Scientist: The target is Sigma-70, region 4, from Saccharopolyspora: MVGTVTTYRVEVERGKKYWTVYVPAVDRWTQARKVSEIGEMAQDLIECMLDVPAAEIELDIHIDLPAEVQERLDRAEALRAEAAQAQGKAAEELRGAAATLHDIGLSMREIGQVLGVSYQRAHQLVSGGRQAA

The starting nanobody, numbered sequentially along its chain, is: QVQLQESGGGLVQAGDSLRLSCAASGRISRFYIMGWFRQAPGKEREFVAASRARTYYADSVKGRFTISRNNAKNTVYLQMNSLKPEDTAVYYCVATEEFHAGGFDDEDQYDYWGQGTQVTVSS

Structure prediction before any mutation:
């Protein structure tokens, strides 16, 4: 039976060759060669020092990054969100275009040819576009 | 004040099994990593096995040796099966409270070393 799941804070910073990984709840350090190993190493330390099974462990990982690195990561995230929003708006416009072409009498084949999409995609756009308004 | 003491060594024949034990004494919090190194006559000391939440083995002993531990007693064991003359060595118990920069097979990883126990495997 799985007991209570506990969330442990994990404090991470870059050392010379390795990521240094500190778990305040056990007041001990471990290390990770790669960022992808940080969670595994922190869990291993907690399991060993507190005698708790992995299923009872959740991690709250905080990586100490240089300010300029954090700023670049924040900008990259913002740009990805803008791209996702732009893709959503483009899809709305395409559905609108397909719906208008359908209303003036074009066949699904003609709509696909005009919009540069497959027949099946043209059908989807016309169906979705009519529902969006 | 913390001391590691090995036991269970001895003389056996090829193919036999042997179980080493290592107990910690003194005032110590729980060890994070415990393990074993060995040194054959005239050779450099080499890694055998280590245990934290997972276990690790040198290629030469994988499948034949099993490391286990009892955290409540700060005790580590090495079950050695299918012993070969090449396994003849002094076996050292090792331990550390933290995982330092480096590998688990690095001697500098371990702050505590036992005195060693002799294992001799005759043909």
């Amino acid at each position: 039976m799985v007991g209570t799941v506990t969330t442990y804070r994990v404090e991470v910073e870059r050392g010379k060759k390795y990521w240094t990984v500190y778990v305040p709840a056990v007041d001990r350090w471990t290390q990770a060669r790669k960022v992808s190993e940080i969670g595994e190493m922190a869990q291993d330390l907690i399991e060993c020092m507190l005698d708790v099974p992995a299923a009872e462990i959740e991690l709250d990982i905080h990586i100490d990054l240089p300010a300029e690195v954090q700023e670049r990561l924040d900008r990259a995230e913002a740009l990805r969100a803008e791209a996702a929003q732009a893709q959503g708006k483009a899809a709305e416009e395409l559905r609108g275009a397909a719906a208008t072409l359908h209303d003036i009498g074009l066949s699904m084949r003609e709509i696909g040819q005009v919009l540069g999409v497959s027949y099946q995609r043209a059908h989807q756009l016309v169906s979705g576009g009519r529902q969006a308004a | 004040q913390v001391q590691l003491q090995e036991s269970g060594g001895g003389l056996v024949q090829a193919g036999d099994s042997l179980r080493l034990s290592c107990a910690a004494s003194g005032r110590i919090s729980r060890f994070y990593i415990m393990g074993w190194f060995r040194q054959a006559p005239g050779k450099e000391r080499e890694f055998v096995a280590a245990s934290r939440a997972r276990t690790y083995y040198a290629d030469s002993v994988k499948g034949r040796f099993t490391i286990s531990r009892n955290n409540a007693k700060n005790t580590v064991y090495l079950q050695m099966n299918s012993l070969k003359p090449e396994d003849t060595a002094v076996y050292y118990c090792v331990a550390t409270e933290e995982f330092h920069a480096g590998g688990f097979d690095d001697e500098d990883q371990y702050d505590y070393w036992g005195q060693g126990t002799q294992v001799t495997v005759s043909s």

Colleague: Every structure and binding outcome here is predicted rather than measured.

Scientist: How does mutating the binder's serine 29 to tyrosine compare with the starting design, our first reference?

Colleague: Ser29, in CDR1, only grazes the target's Arg28. The variant probably matches the reference. The tyrosine rests against target Met49 and hydrogen-bonds to its backbone, and binder Tyr32 gains contact with target Thr30. These additions bring no evident benefit, so serine stays.

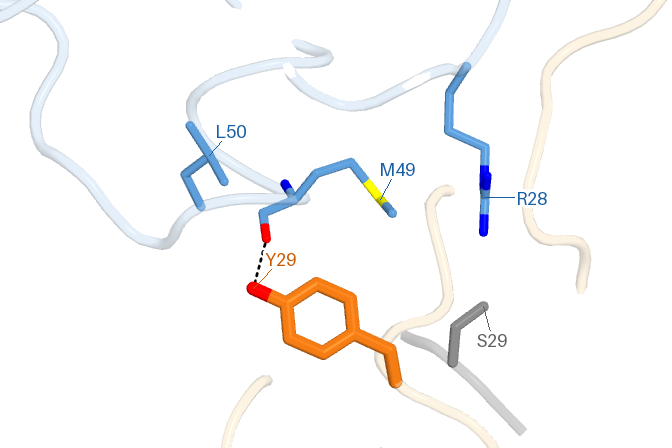
Serine 29 to tyrosine, with the old side chain gray, the new one orange, and target Arg28, Met49 and Leu50 blue. Here and below, any dashes link polar atoms that lie close in one sampled model; the text follows the consensus of the predictions, so the two can differ.

Scientist: How does phenylalanine 99 to proline change affinity?

Colleague: Phe99, in CDR3, lies against the target's Thr30, Gln31 and Met41. Predicted affinity is about unchanged, so the mutation isn't kept. Proline contacts target Trp29 and Thr30. Binder Tyr32 also meets Thr30, while binder Glu98 loses its hydrogen bond to the Trp29 backbone. The gains and losses may cancel.

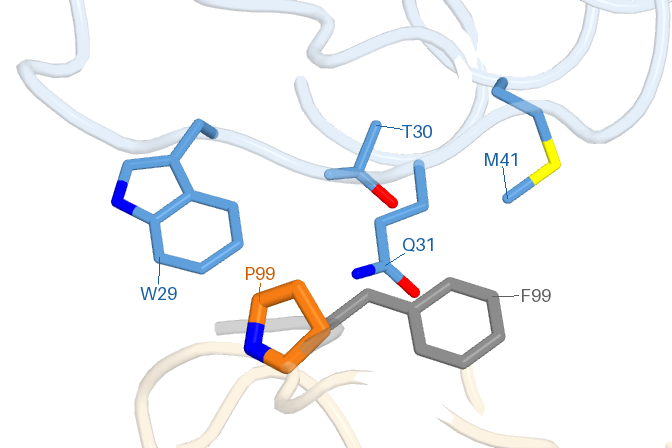
Phenylalanine 99 to proline, beside target Trp29, Thr30, Gln31 and Met41.

Scientist: With glycine 103 to glutamate, would the complex be more or less stable?

Colleague: Gly103, in CDR3, has no consistent contact with the target. The complex is predicted to be more stable, and this variant becomes the reference. Glutamate reaches two target loop residues, hydrogen-bonding to Tyr18 and forming a salt bridge with Arg33. Those contacts may help, or replacing a flexible glycine may simply steady CDR3.

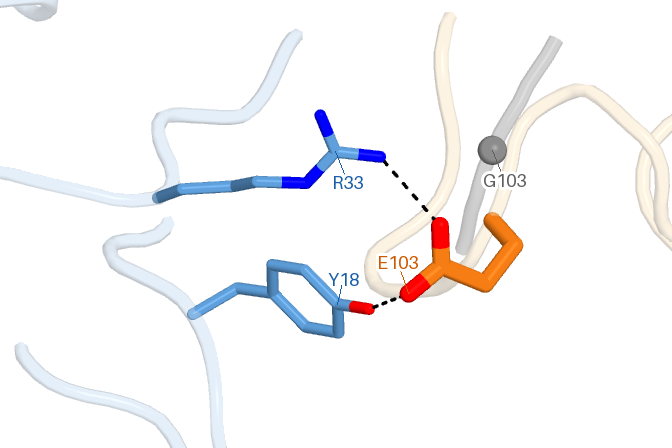
Glycine 103 to glutamate, with target Tyr18 and Arg33.

Scientist: Would tyrosine 32 to serine make a stronger or weaker candidate?

Colleague: Tyr32, in CDR1, nestles against the target's Thr30, Asp44, Leu45 and Cys48, and hydrogen-bonds to Asp44. Far weaker, the prediction suggests, so tyrosine stays. No reliable bound arrangement emerges. Serine keeps a hydroxyl but is presumably too short to fill the ring's place between the target's strand and helix.

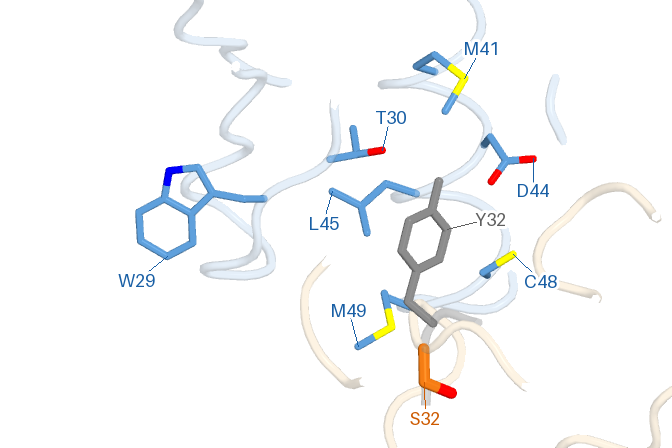
Tyrosine 32 to serine, overlaid on the reference pose, with target Trp29, Thr30, Asp44, Leu45 and Cys48.

Scientist: Is the glycine 102 to asparagine variant a stronger or weaker binder than the reference?

Colleague: Gly102, in CDR3, hydrogen-bonds through its backbone to target Gln31. The variant is predicted to be weaker and is dropped. Asparagine finds no lasting contact. Binder Ala53 gains contact with target Glu47, but binder Glu98 comes away from target Trp29, and binder Phe99 loses its backbone bond to Trp29 and its contact with target Met41. A side chain here may distort the loop.

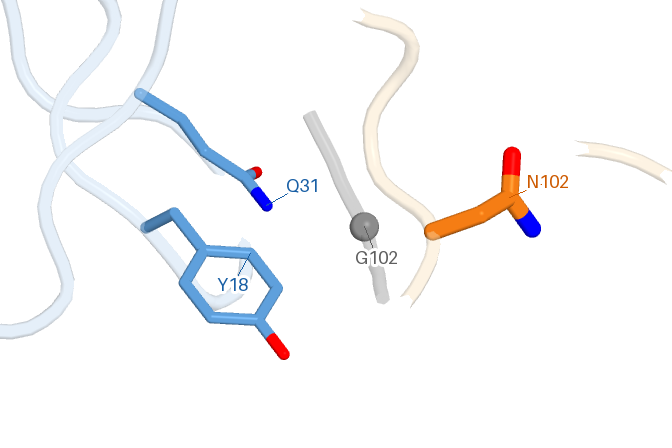
Glycine 102 to asparagine, near target Tyr18 and Gln31.

Scientist: Is phenylalanine 99 to methionine an improvement or a regression?

Colleague: In this reference, Phe99 touches target Thr30, Gln31 and Met41 and bonds backbone to backbone with Trp29. It's a predicted improvement, and the new reference. Methionine keeps all of that except the Met41 contact. Its backbone now hydrogen-bonds to Gln31, while binder Gly102 stops doing so. Binder Ala53 and Glu103 also settle against target Glu47 and Tyr18, respectively. A flexible, unbranched side chain may let the loop lie better along the target's strand.

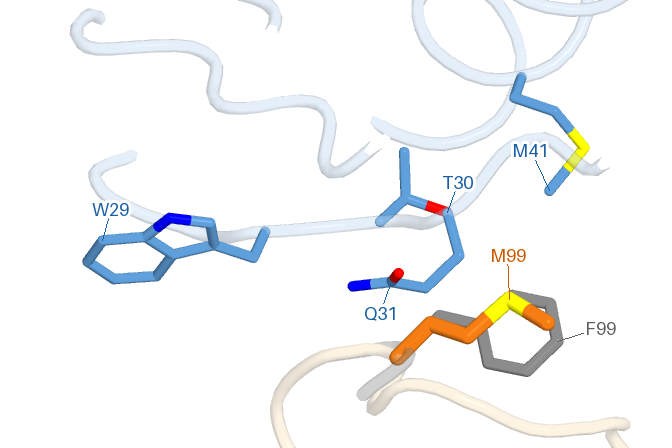
Phenylalanine 99 to methionine, with target Trp29, Thr30, Gln31 and Met41.

Scientist: How does glutamate 98 to asparagine measure up?

Colleague: Glu98, in CDR3, leans on the target's Arg28 and Trp29. The variant is expected to outperform the reference, and it takes over that role. Asparagine keeps both contacts and adds a hydrogen bond to the Trp29 backbone. The backbone of binder Arg30 also bonds to target Arg28, although the packing just gained by binder Ala53 and Glu103 disappears. A short, neutral amide can both donate and accept hydrogen bonds, which may suit the strand's backbone better than a carboxylate.

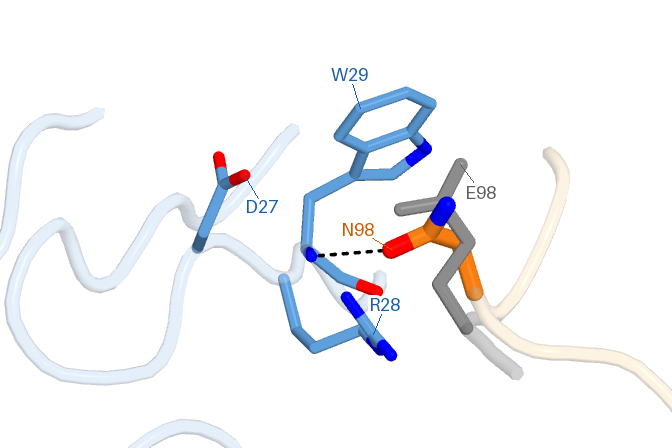
Glutamate 98 to asparagine, alongside target Asp27, Arg28 and Trp29.

Scientist: What does glycine 102 to tyrosine do to affinity?

Colleague: Gly102 now just brushes target Tyr18. The mutation lowers predicted affinity, so glycine stays. Tyrosine contacts target Tyr18, Gln31, Arg33 and Met41, and its backbone bonds to Gln31. However, the binder loses backbone hydrogen bonds from Arg30 and Glu97 to target Arg28, and from Met99 to Gln31. The ring's new contacts apparently don't repay the disturbance along the strand.

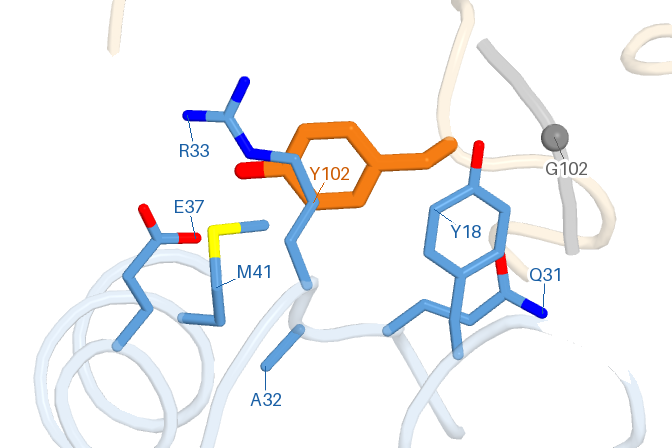
Glycine 102 to tyrosine, among target Tyr18, Gln31, Arg33 and Met41.

Scientist: If glutamate 103 goes to lysine, is the complex more or less stable?

Colleague: Glu103 has its hydrogen bond to target Tyr18 and its salt bridge with Arg33. The modelled complex is about equally stable, and glutamate is retained. Lysine only skims Tyr18, and the salt bridge is gone. So those contacts don't readily explain the earlier gain; having a side chain in place of glycine may matter more than its charge.

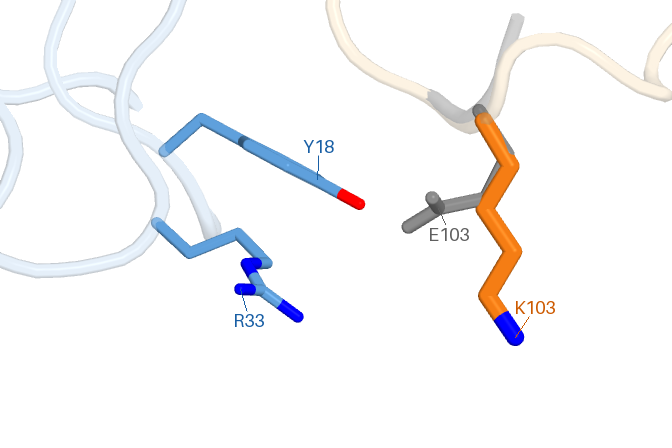
Glutamate 103 to lysine, with target Tyr18 and Arg33.

Scientist: Does glutamate 97 to proline give a stronger or weaker candidate?

Colleague: Glu97, in CDR3, holds target Arg28 through packing, a salt bridge and a backbone hydrogen bond. Neither; it seems equivalent in the prediction, so the reference stands. Proline keeps the packing and the backbone bond, which suggests the salt bridge contributes little.

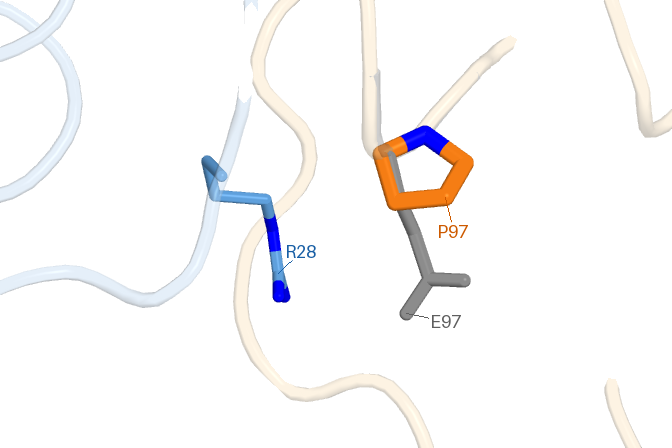
Glutamate 97 to proline, next to target Arg28.

Scientist: Does the tyrosine 32 to isoleucine variant bind more strongly or more weakly?

Colleague: Tyr32 sits against target Thr30, Asp44, Leu45 and Cys48, now hydrogen-bonding to both Thr30 and Asp44. Predicted binding is much weaker, and the mutation is discarded. The binder can't be placed with confidence. Isoleucine is hydrophobic, but its branched shape probably can't stand in for a flat ring tipped with a hydroxyl.

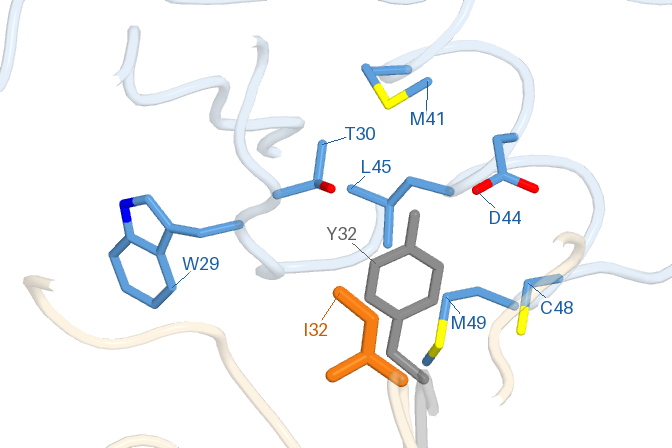
Tyrosine 32 to isoleucine, with target Thr30, Met41, Asp44, Leu45 and Cys48.

Scientist: For binding, is tyrosine 32 to glycine a step forward or back?

Colleague: Tyr32 spans the same site, from target Thr30 on the strand to Asp44, Leu45 and Cys48 on the helix. The computed result is a large step back, so tyrosine remains. There is no trustworthy pose to inspect, but removing the side chain presumably removes that link altogether.

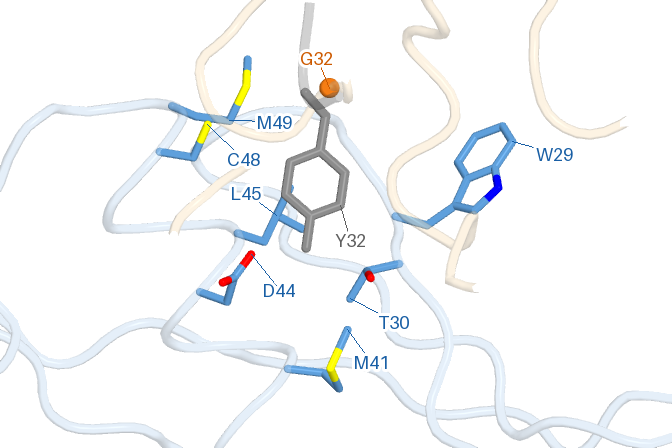
Tyrosine 32 to glycine, superimposed on the reference pose, with target Thr30, Asp44, Leu45 and Cys48.

Scientist: How does alanine 53 to isoleucine fare against the reference?

Colleague: Ala53, in CDR2, rests on target Asp44. The variant is expected to underperform by a wide margin and isn't adopted. Isoleucine contacts target Glu40, Met41 and Asp44, and the binder shifts. Its Arg54 meets target Glu37 but also approaches the like-charged Arg33. Its Tyr32 trades target Thr30 for Met49, and its Arg30 loses both packing against Met49 and the backbone bond to target Arg28. The extra bulk against the helix probably pushes the binder out of position.

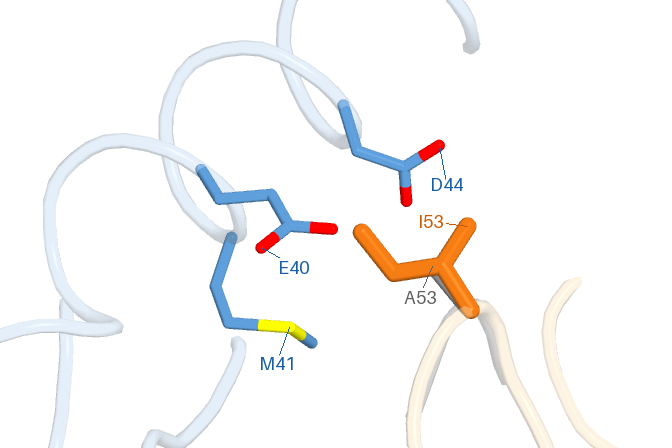
Alanine 53 to isoleucine, with the old binder overlaid on the new pose beside target Glu40, Met41 and Asp44.

Scientist: How does affinity respond to tyrosine 32 to leucine?

Colleague: Tyr32 supplies hydrogen bonds to target Thr30 and Asp44 and contacts both, along with Leu45 and Cys48. Predicted affinity falls sharply, and the reference is unchanged. No convincing complex forms in the model. As with isoleucine, hydrophobic bulk seems insufficient, though these variants don't separate the ring's contribution from the hydroxyl's.

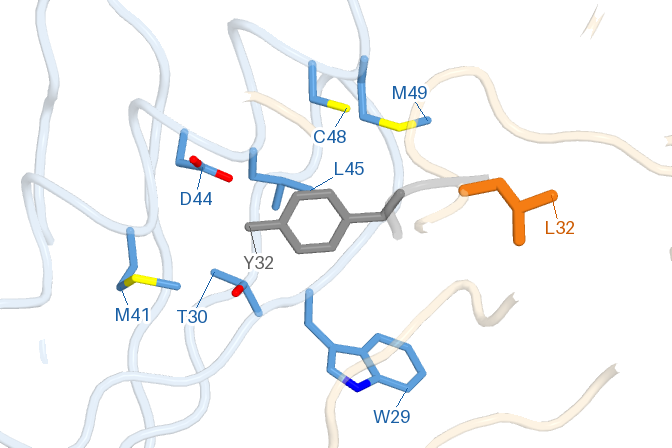
Tyrosine 32 to leucine, placed on the reference pose, with target Thr30, Asp44, Leu45 and Cys48.

Scientist: Would glycine 102 to aspartate stabilize or destabilize the complex?

Colleague: Gly102 makes only glancing contact with target Tyr18. The modelled complex is less stable, so glycine is kept. Aspartate gains a hydrogen bond to Tyr18, and the contacts don't explain the decline. Since asparagine and tyrosine also fare worse, the loop may need a backbone shape that glycine adopts most easily.

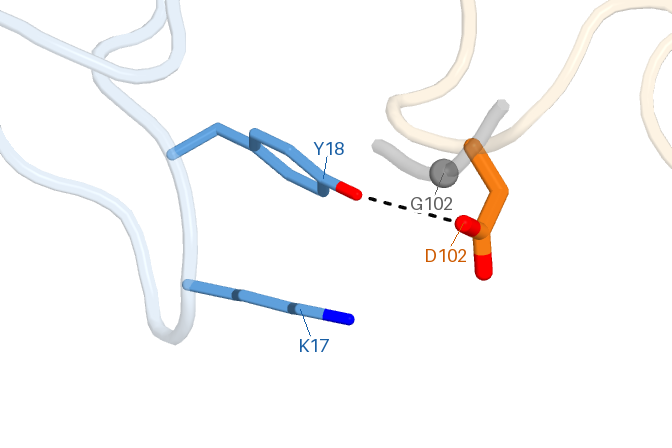
Glycine 102 to aspartate, near target Lys17 and Tyr18.

Scientist: Would the glutamate 97 to valine variant be a stronger or weaker candidate?

Colleague: Glu97 lies against target Arg28, with a salt bridge and a backbone hydrogen bond. The two designs are predicted to be equivalent, so glutamate stays. Valine preserves the packing and the backbone bond, and binder Ala53 picks up target Glu47. As with proline, the charge appears dispensable.

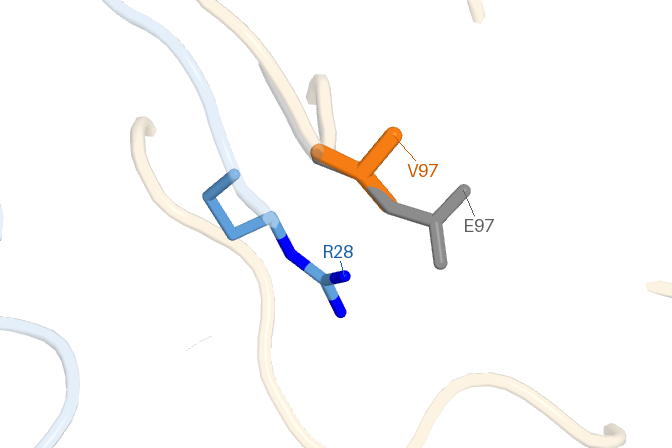
Glutamate 97 to valine, beside target Arg28.

Scientist: Is the binder stronger or weaker with arginine 52 to isoleucine?

Colleague: Arg52, in CDR2, lies along target Met41 and Asp44 and forms a salt bridge with Asp44. Weaker, by the prediction, so arginine stays. Isoleucine still touches Asp44 but loses the salt bridge and Met41, and binder Tyr32 no longer packs against Asp44. This acidic helix face probably favors arginine's reach and positive charge.

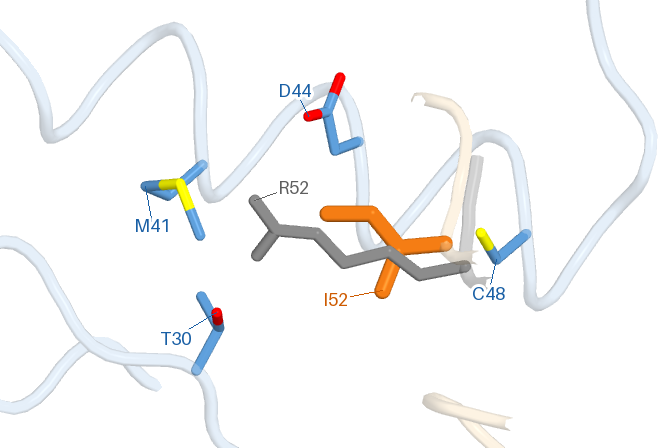
Arginine 52 to isoleucine, with target Thr30, Met41, Asp44 and Cys48.

Scientist: Which design comes out best overall?

Colleague: The one carrying glycine 103 to glutamate, phenylalanine 99 to methionine and glutamate 98 to asparagine. It is predicted to bind far better than the start, with a confidently modelled interface. Its sequence is: QVQLQESGGGLVQAGDSLRLSCAASGRISRFYIMGWFRQAPGKEREFVAASRARTYYADSVKGRFTISRNNAKNTVYLQMNSLKPEDTAVYYCVATENMHAGEFDDEDQYDYWGQGTQVTVSS

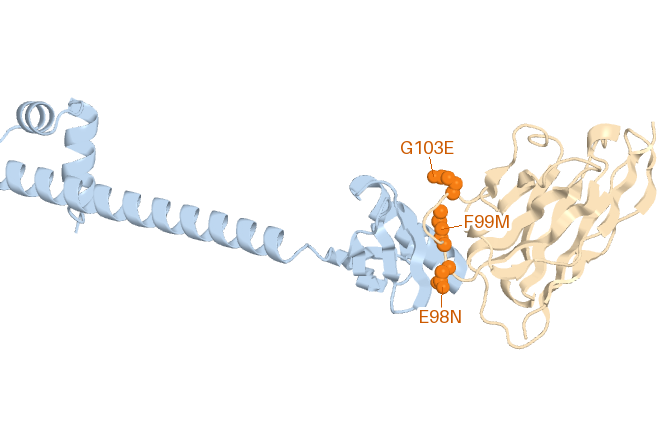
The whole final complex, with the target pale blue, the binder pale orange, and side chains that differ from the start as orange spheres.

Scientist: So what does this target want from a binder?

Colleague: The predictions favor a binder that grips both the target's helix and its neighboring strand. Binder Tyr32 links the two, and every smaller or aliphatic replacement tried is heavily penalized. On the helix, they favor arginine at binder position 52, paired with target Asp44, and a small residue at 53. Binder Arg54 pairs with target Glu40, while binder Arg30 and Asn71 engage target Asp51 and the Cys48 backbone, though no variant tests those positions.

Along the strand, they favor asparagine at binder position 98 and methionine at 99, both hydrogen-bonded to the backbone of target Trp29, with glycine retained at 102. Binder position 103 does better with glutamate than glycine and accepts lysine about as well, while 97 tolerates proline or valine, which keep its backbone bond to target Arg28.

In the binder, the predictions argue against replacing Tyr32, shortening and neutralizing Arg52, crowding position 53 or adding a side chain at 102, even when the new residue makes extra contacts of its own.